User: How can a binder suit a site where tyrosines and aliphatic side chains lie beside acidic groups, so that covering the greasy surface risks stripping water from a charge? The target is a polymerase nucleotidyl transferase domain-containing protein from the TACK group, and the binder is a 92-residue minibinder.

Target sequence: MSRSYERRLLEYLRHYREMGSEVKRILKKFDPNVKVYVFGSVVRGRFTAASDIDILVVTNELSKKYEMMVEVYKEVEAPVEIHITTPEKYQSWYRKFIPSGEIVEID

Starting binder: MQREVEMFYKLVSGENKEAVRRAFEFIRAVIRGESKARIEEAKAAAKKEAKKVTDRGLESARRKAKAARRKSRAAHIIAQLIVVVIKSVRAQ

In silico complex, binder last:
């Protein structure tokens, strides 16, 4: 990995809100009501060039799950990791296990 | 895209190789907009092989996908997508 590529990765990680916004824009064509969150190490501020931007996608359009994954990975240059869940699983599982200071909603 | 998959394929263990191949075939069917029947067939094949992947094997594949960043962005993106798909279809 070249030093310029590592710098580009770190810039993406620093600007994780903008990267989350790009993911949300892409996914709105599959679900206009999609909710997108960024969580984990980037929100904590503890990351390296090897880190990913953890993105939680909350949607009821599960029949389109794999198309959503493919489209995001095709179009988003940043090192994202996509986690797709439903509103029910978000409330029952993710809200319980991600500290409130380690997750941000993308508007 | 095929070249990047072959690079990642060489990095994974023999016990995960078929899961990687089938996950890529499923992804490719989706990207190409193949028929619903072909996509579901490819998904079923990917799921069958993904069920054989242990938690340790999945974590190993995840680390190897991250290491692909050192080779190229395209290798990283394709490898990461394959791993995420294996994880997703395995859980169903």
């Amino acid at each position: 990995m070249s030093r310029s590529y590592e710098r580009r990765l770190l810039e993406y990680l620093r600007h994780y809100r903008e990267m989350g916004s790009e993911v949300k824009r892409i996914l709105k064509k599959f679900d206009p009501n999609v909710k997108v969150y960024v969580f984990g190490s980037v929100v904590r501020g503890r990351f390296t060039a090897a880190s990913d931007i953890d993105i939680l996608v909350v949607t009821n359009e599960l029949s389109k799950k794999y198309e959503m994954m493919v489209e995001v990975y095709k179009e988003v240059e940043a090192p994202v990791e996509i986690h797709i869940t439903t509103p029910e699983k978000y409330q029952s599982w993710y809200r319980k296990f991600i500290p409130s200071g380690e997750i941000v909603e993308i508007d | 895209m095929q070249r990047e998959v072959e690079m990642f394929y060489k990095l994974v263990s023999g016990e995960n190789k078929e899961a990687v191949r089938r996950a890529f075939e499923f992804i490719r069917a989706v990207i190409r907009g193949e028929s619903k029947a072909r996509i579901e067939e490819a998904k079923a094949a990917a799921k069958k092989e993904a069920k054989k992947v242990t938690d340790r094997g999945l974590e190993s594949a995840r680390r190897k996908a991250k290491a692909a960043r050192r080779k190229s962005r395209a290798a990283h993106i394709i490898a990461q997508l394959i791993v995420v798909v294996i994880k997703s279809v395995r859980a169903q």

Advisor: The starting design lays its fifth helix against the target's helical Tyr66, Met69, Val70 and Tyr73, while basic residues on its fourth helix pair with target Asp52 and Glu81. All the structures and outcomes here are computed predictions about the interface, not measurements.

User: Would K43Y leave the binder binding the target any differently from the starting design?

Advisor: Yes, it is predicted to bind more weakly. Lys43, on the binder's third helix, rests against target Tyr66. The variant cannot be placed reliably, so contacts don't explain the loss, though a rigid ring may fit less easily than a flexible lysine. Lys43 stays.

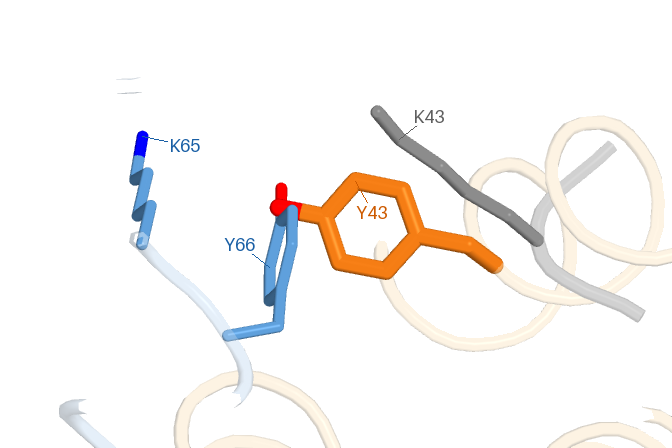
K43Y is overlaid on the earlier design's pose, with the old side chain gray, the new one orange, and target Lys65 and Tyr66 blue. Each close-up shows one of several predicted models, with close polar atoms joined by dashes; the description keeps to bonds found in a majority of the models.

User: Assuming a variant with R73K, V84I and S88F were built, would it beat the starting design?

Advisor: Probably not; it is predicted to fall far short. On the binder's fifth helix, Arg73 touches target Glu77, Val84 touches target Met69, and Ser88 hydrogen-bonds to target Lys65 and Tyr66. Phenylalanine lacks serine's hydroxyl, but the new arrangement is uncertain and no single replacement can be blamed. None is kept.

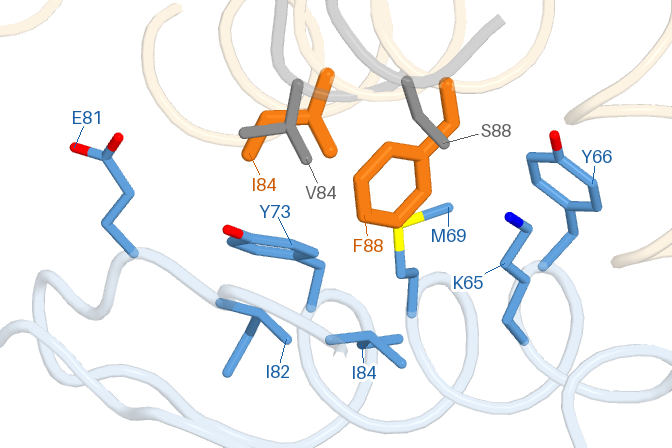
S88F and V84I are shown with target residues including Lys65, Tyr66 and Met69.

User: Classify S88M alone as affinity-enhancing, affinity-reducing or neutral.

Advisor: Affinity-reducing, by prediction. Methionine is longer than binder Ser88 and has no hydroxyl to offer target Lys65 and Tyr66. Its own contacts are unresolved, but a preference for a small polar residue would fit both this and the phenylalanine-containing variant. Ser88 remains.

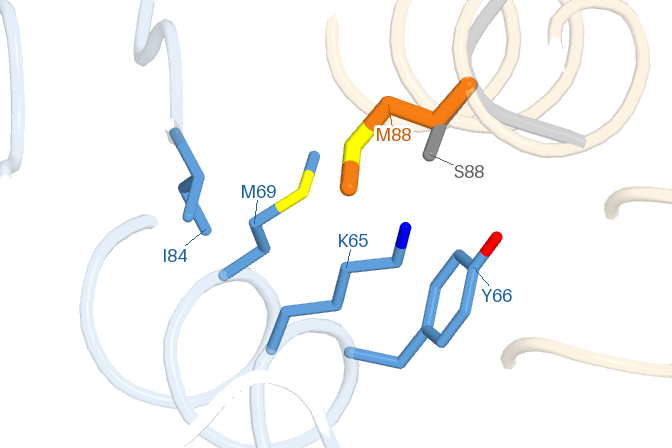
S88M is shown with target Lys65, Tyr66, Met69 and Ile84.

User: How do I77L, Q80L and Q92R together alter the way the binder recognises the target?

Advisor: Predicted recognition worsens greatly. Binder Ile77 and Gln80 both lie against target Tyr73, and Gln80 also hydrogen-bonds to target Glu81. The binder's terminal Gln92 hydrogen-bonds to target Tyr66. Leucine cannot supply glutamine's side-chain bond, but with three changes and no dependable pose, the cause stays open. All three are dropped.

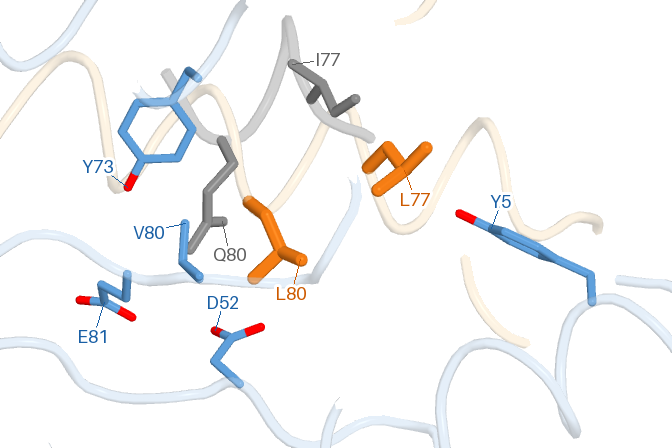
Q80L and I77L are overlaid on the earlier design's pose, with target residues including Asp52, Tyr73 and Glu81.

User: Does R73E impair binding to the target?

Advisor: Yes, modelled binding is severely impaired. Binder Arg73 lies against target Glu77, so glutamate could bring two negative charges together. That repulsion is an inference, since the variant has no trustworthy placement. The starting sequence is still the best design so far.

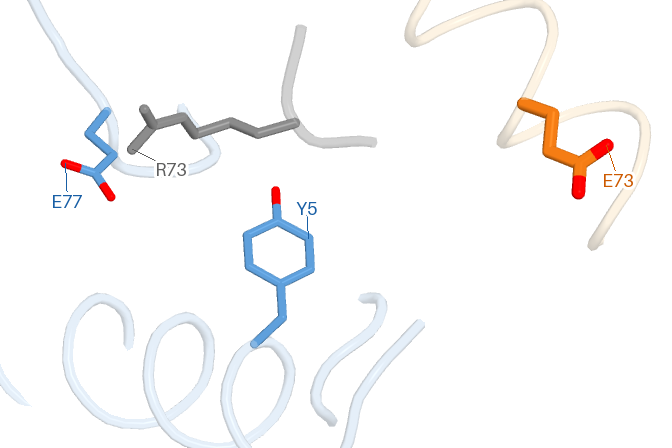
R73E is overlaid on the earlier design's pose beside target Tyr5 and Glu77.

User: Would R73P make the binder bind any differently?

Advisor: Yes, more strongly, according to the prediction. Binder Pro73 settles against target Tyr5, whereas the arginine touched target Glu77, and binder Val30 gains contact with target Val70. This position is at the start of the fifth helix, where proline is generally tolerated. Its compact ring may suit the aromatic neighbour better than a long charged chain does. R73P is carried forward.

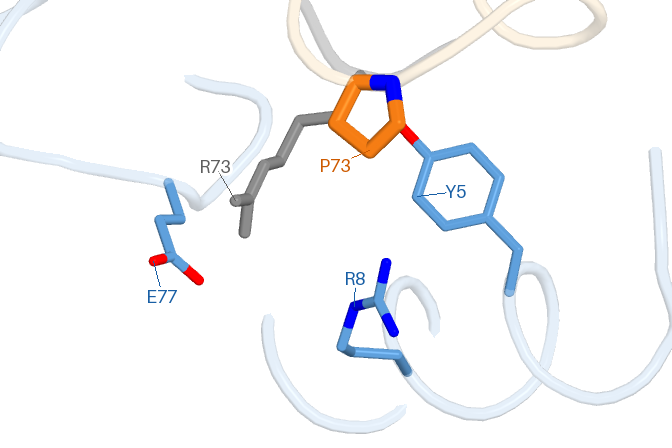
R73P is shown with target Tyr5, Arg8 and Glu77.

User: If L81V were added, would it beat the best design so far?

Advisor: Probably not; it is expected to bind far more weakly. Binder Leu81, midway along the fifth helix, reaches target Met69, Val70 and Tyr73. No reliable pose emerges for valine, but it is shorter and less favorable in helices, so it may leave this hydrophobic patch underfilled. Leu81 stays.

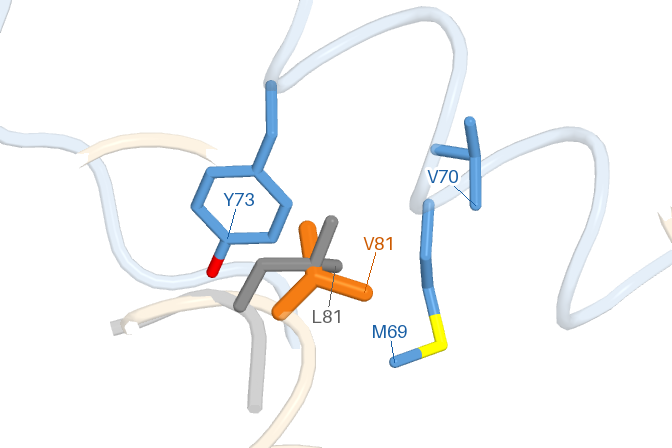
L81V is shown with target Met69, Val70 and Tyr73.

User: Is I77R affinity-enhancing, affinity-reducing or neutral?

Advisor: Strongly affinity-enhancing, as computed. Binder Ile77 simply leans on target Tyr73. Arginine keeps that contact, hydrogen-bonds to the same tyrosine's backbone and reaches target Glu77, suggesting that a greasy stem with a polar tip suits this spot. Elsewhere, binder His76 meets target Tyr5, and binder Arg69 trades backbone bonds to target Ala49, Ala50 and Ser51 for a salt bridge with target Glu6. I77R joins R73P.

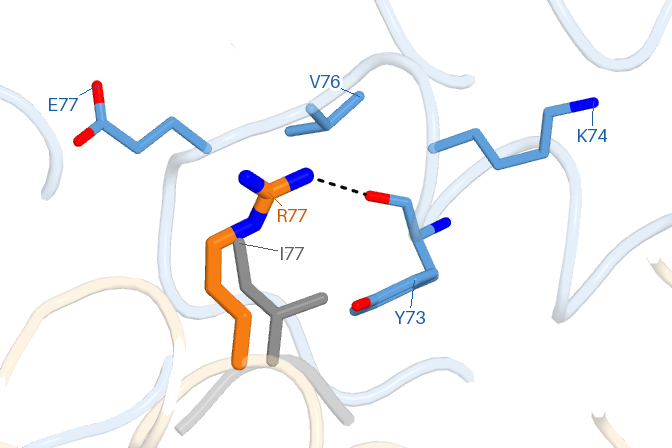
I77R is shown with target Tyr73, Lys74, Val76 and Glu77.

User: How does K87R alter recognition of the target?

Advisor: Predicted recognition improves. In the best design so far, Lys87 on the fifth helix forms a salt bridge with target Glu81. Arginine preserves it, lies against that glutamate and hydrogen-bonds to the backbone of target Ile82. Its broad guanidinium group probably lets it serve both partners on this strand. Binder Ile31, His76 and Gln80 also gain contacts with target Lys74, Leu9 and Pro79, respectively. K87R is kept.

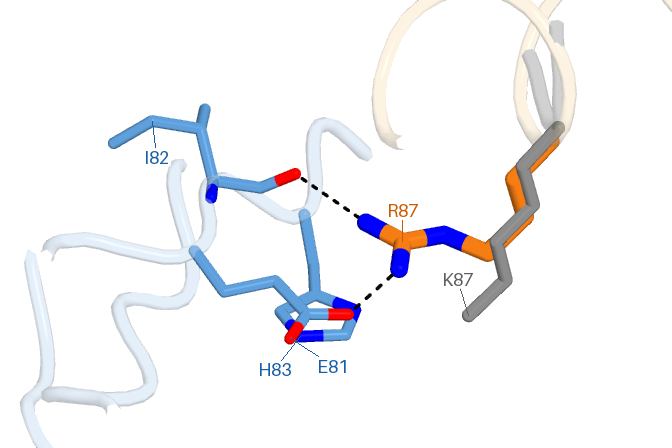
K87R is shown with target Glu81, Ile82 and His83.

User: Does V89L impair binding?

Advisor: No; predicted binding is left about the same. Binder Val89, late in the fifth helix, touches target Tyr66 and bonds to it through the backbone. Leucine keeps the packing without that hydrogen bond, while binder Val85 meets target Tyr66 and binder Arg87 meets target His83. These changes may cancel out, and the variant is not adopted.

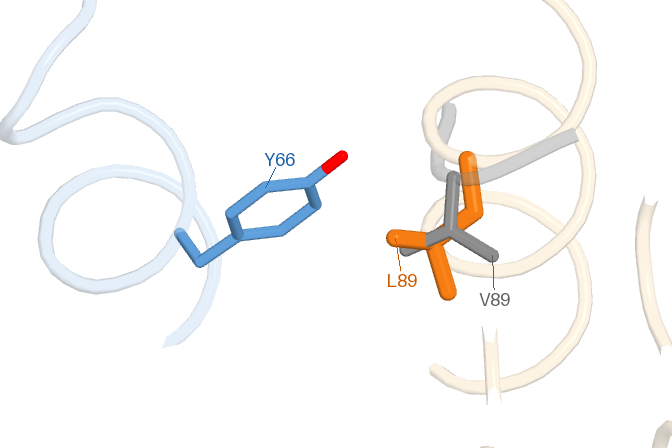
V89L is shown with target Tyr66.

User: Would S72F leave binding any different from that of the best design so far?

Advisor: Yes, it is predicted to be much weaker. Ser72, in a binder loop, only grazes target Tyr5, and phenylalanine finds no lasting partner. Binder Arg69 shifts from target Glu6 to target Ala50, Ser51 and Asp52, while binder Ile31 and His76 lose target Lys74 and Leu9. The bulky ring may disturb how the binder sits. Ser72 remains.

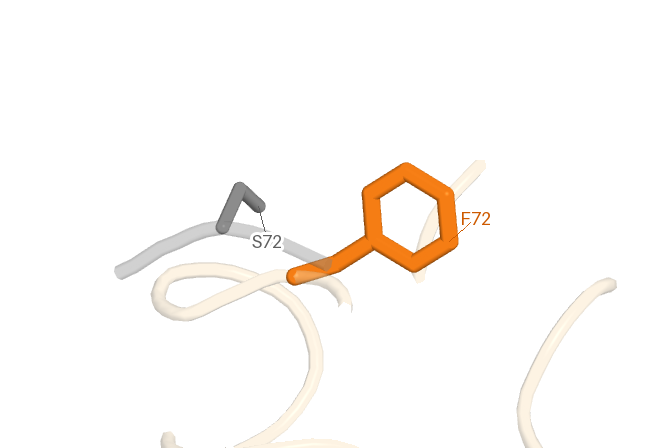
S72F is shown with no target residue close enough to be drawn.

User: Assuming the R87M variant were built, would it beat the best design so far?

Advisor: Probably not; its computed binding falls far short. Methionine holds no consistent target contact, giving up binder Arg87's salt bridge to target Glu81 and backbone bond to target Ile82. Salt bridges from binder Arg62 to target Asp52 and binder Arg69 to target Glu6 also vanish. Alongside lysine, this suggests that the position needs charge and hydrogen-bond donors as well as length. Arg87 stays.

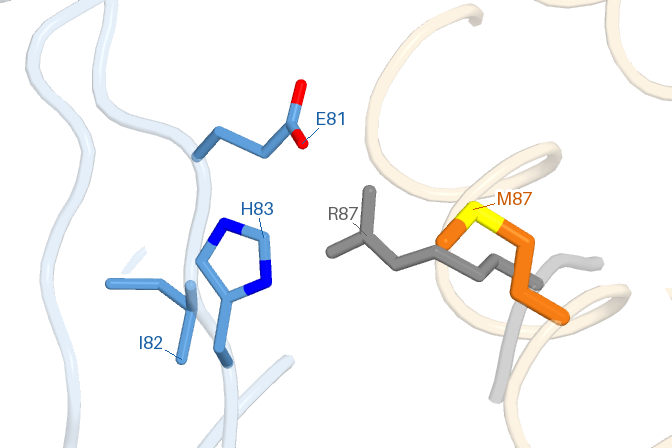
R87M is shown with target Glu81, Ile82 and His83.

User: Classify R69K by its effect on affinity.

Advisor: Strongly affinity-reducing in the prediction. Arg69, on the binder's fourth helix, touches target Tyr5 and Ala50 and pairs with target Glu6. Lysine pairs instead with target Asp52 and bonds to the backbone of target Ala49, Ala50 and Ser51. Despite some new packing elsewhere, binder Arg62 loses its bridge to Asp52, and binder His76 its hydrogen bond to Tyr5. The charge survives but may go to a less useful partner, so Arg69 is retained.

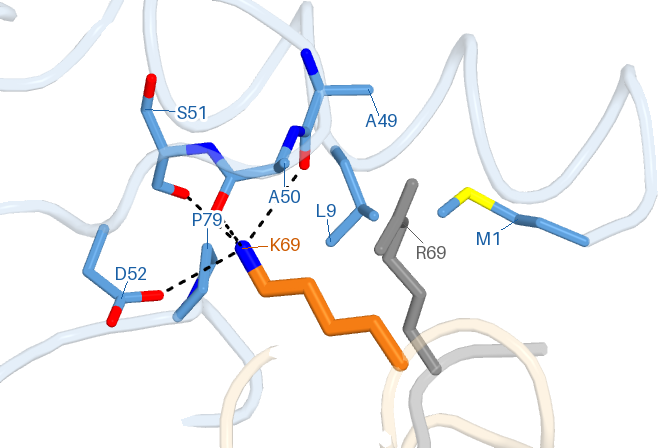
R69K is shown with target residues including Ala49, Ala50, Ser51 and Asp52.

User: How does R69M alter recognition?

Advisor: Modelled recognition worsens, though less than with lysine. Methionine keeps contact with target Ala50 but loses target Tyr5 and the Glu6 salt bridge, and binder His76 parts from target Leu9. A neutral chain may forfeit arginine's interactions without competing for target Asp52, as lysine seems to. Arg69 stays.

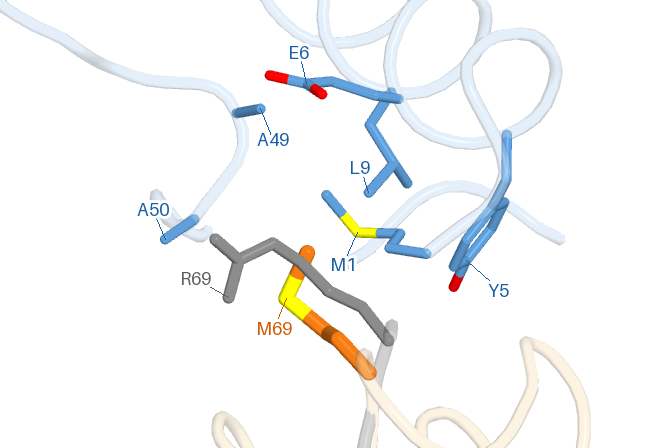
R69M is shown with target residues including Tyr5, Glu6 and Ala50.

User: Do I78L, Q80R and V89L together impair binding?

Advisor: No, they are predicted to improve it. Binder Arg80 turns glutamine's hydrogen bond with target Asp52 into a salt bridge and adds bonds to the backbone of target Pro79 and Val80. Binder Leu78 and Leu89 maintain packing against target Tyr73 and Tyr66, respectively. Binder Val85 also meets Tyr66, and binder Arg87 hydrogen-bonds to target His83. Arg80 offers a plausible explanation, and V89L alone is neutral, but the gain belongs to the combination. All three are carried forward.

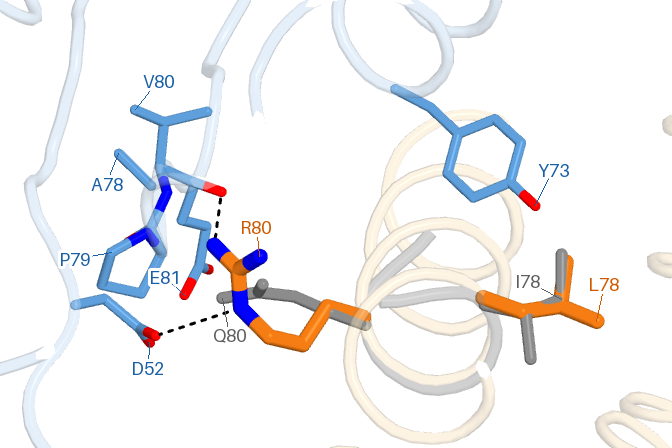
Q80R and I78L are shown with target residues including Asp52, Tyr73, Pro79 and Val80.

User: Would I31L leave the binder binding any differently?

Advisor: No, essentially no differently, by prediction. On the binder's second helix, either isomer contacts target Val70 and Lys74, so branching seems to matter little here. Binder Arg87 loses its hydrogen bond to target His83 without evident cost. Ile31 is kept.

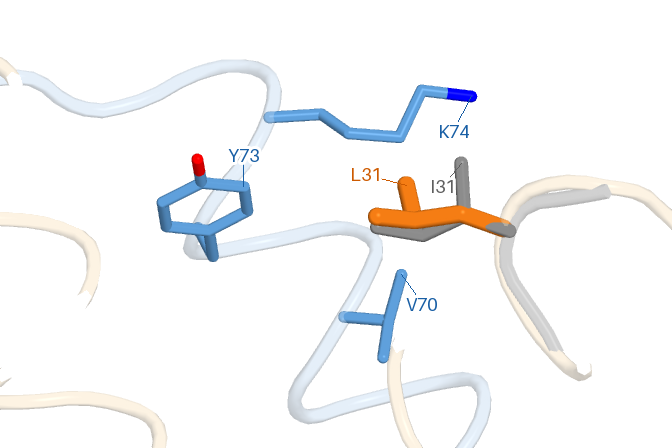
I31L is shown with target Val70, Tyr73 and Lys74.

User: Which design ranks best overall, and what does this target want from a binder?

Advisor: The best carries R73P, I77R, I78L, Q80R, K87R and V89L. It is predicted to bind far better than the start, with a confidently modelled interface.

Its sequence is: MQREVEMFYKLVSGENKEAVRRAFEFIRAVIRGESKARIEEAKAAAKKEAKKVTDRGLESARRKAKAARRKSPAAHRLARLIVVVIRSLRAQ

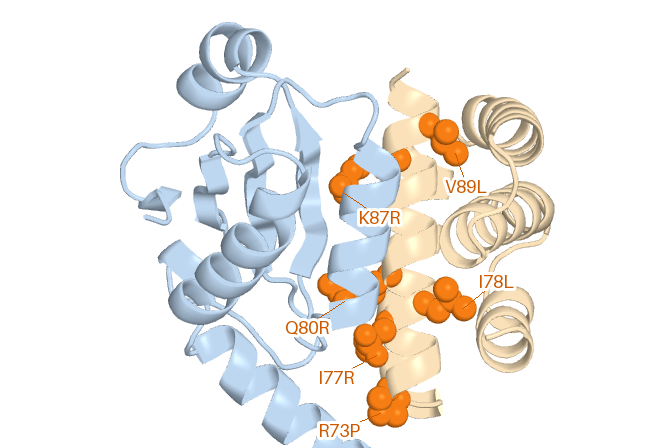
The whole final complex is shown with the target pale blue, the binder pale orange and the side chains that differ from the start as orange spheres.

The predictions favor a hydrophobic centre bordered by arginines. Binder Leu78, Leu81, Val84, Val85 and Leu89 cover target Tyr66, Met69 and Tyr73, while binder Val30 and Ile31 cover target Val70. Binder positions 31 and 89 tolerate a similar aliphatic residue, whereas 81 appears to need leucine's reach. Proline is preferred at binder position 73, against target Tyr5.

Around that centre, they favor arginine at binder position 69 for target Glu6, at 77 for target Tyr73 and Glu77, and at 87 for target Glu81 and the adjoining backbone. Binder Arg80, facing target Asp52, fits the pattern, though it is supported only in combination. On the binder, the predictions argue against glutamate at 73, bulky replacements for Ser72 or Ser88, tyrosine at 43, and either lysine or methionine in place of arginine at 69 and 87.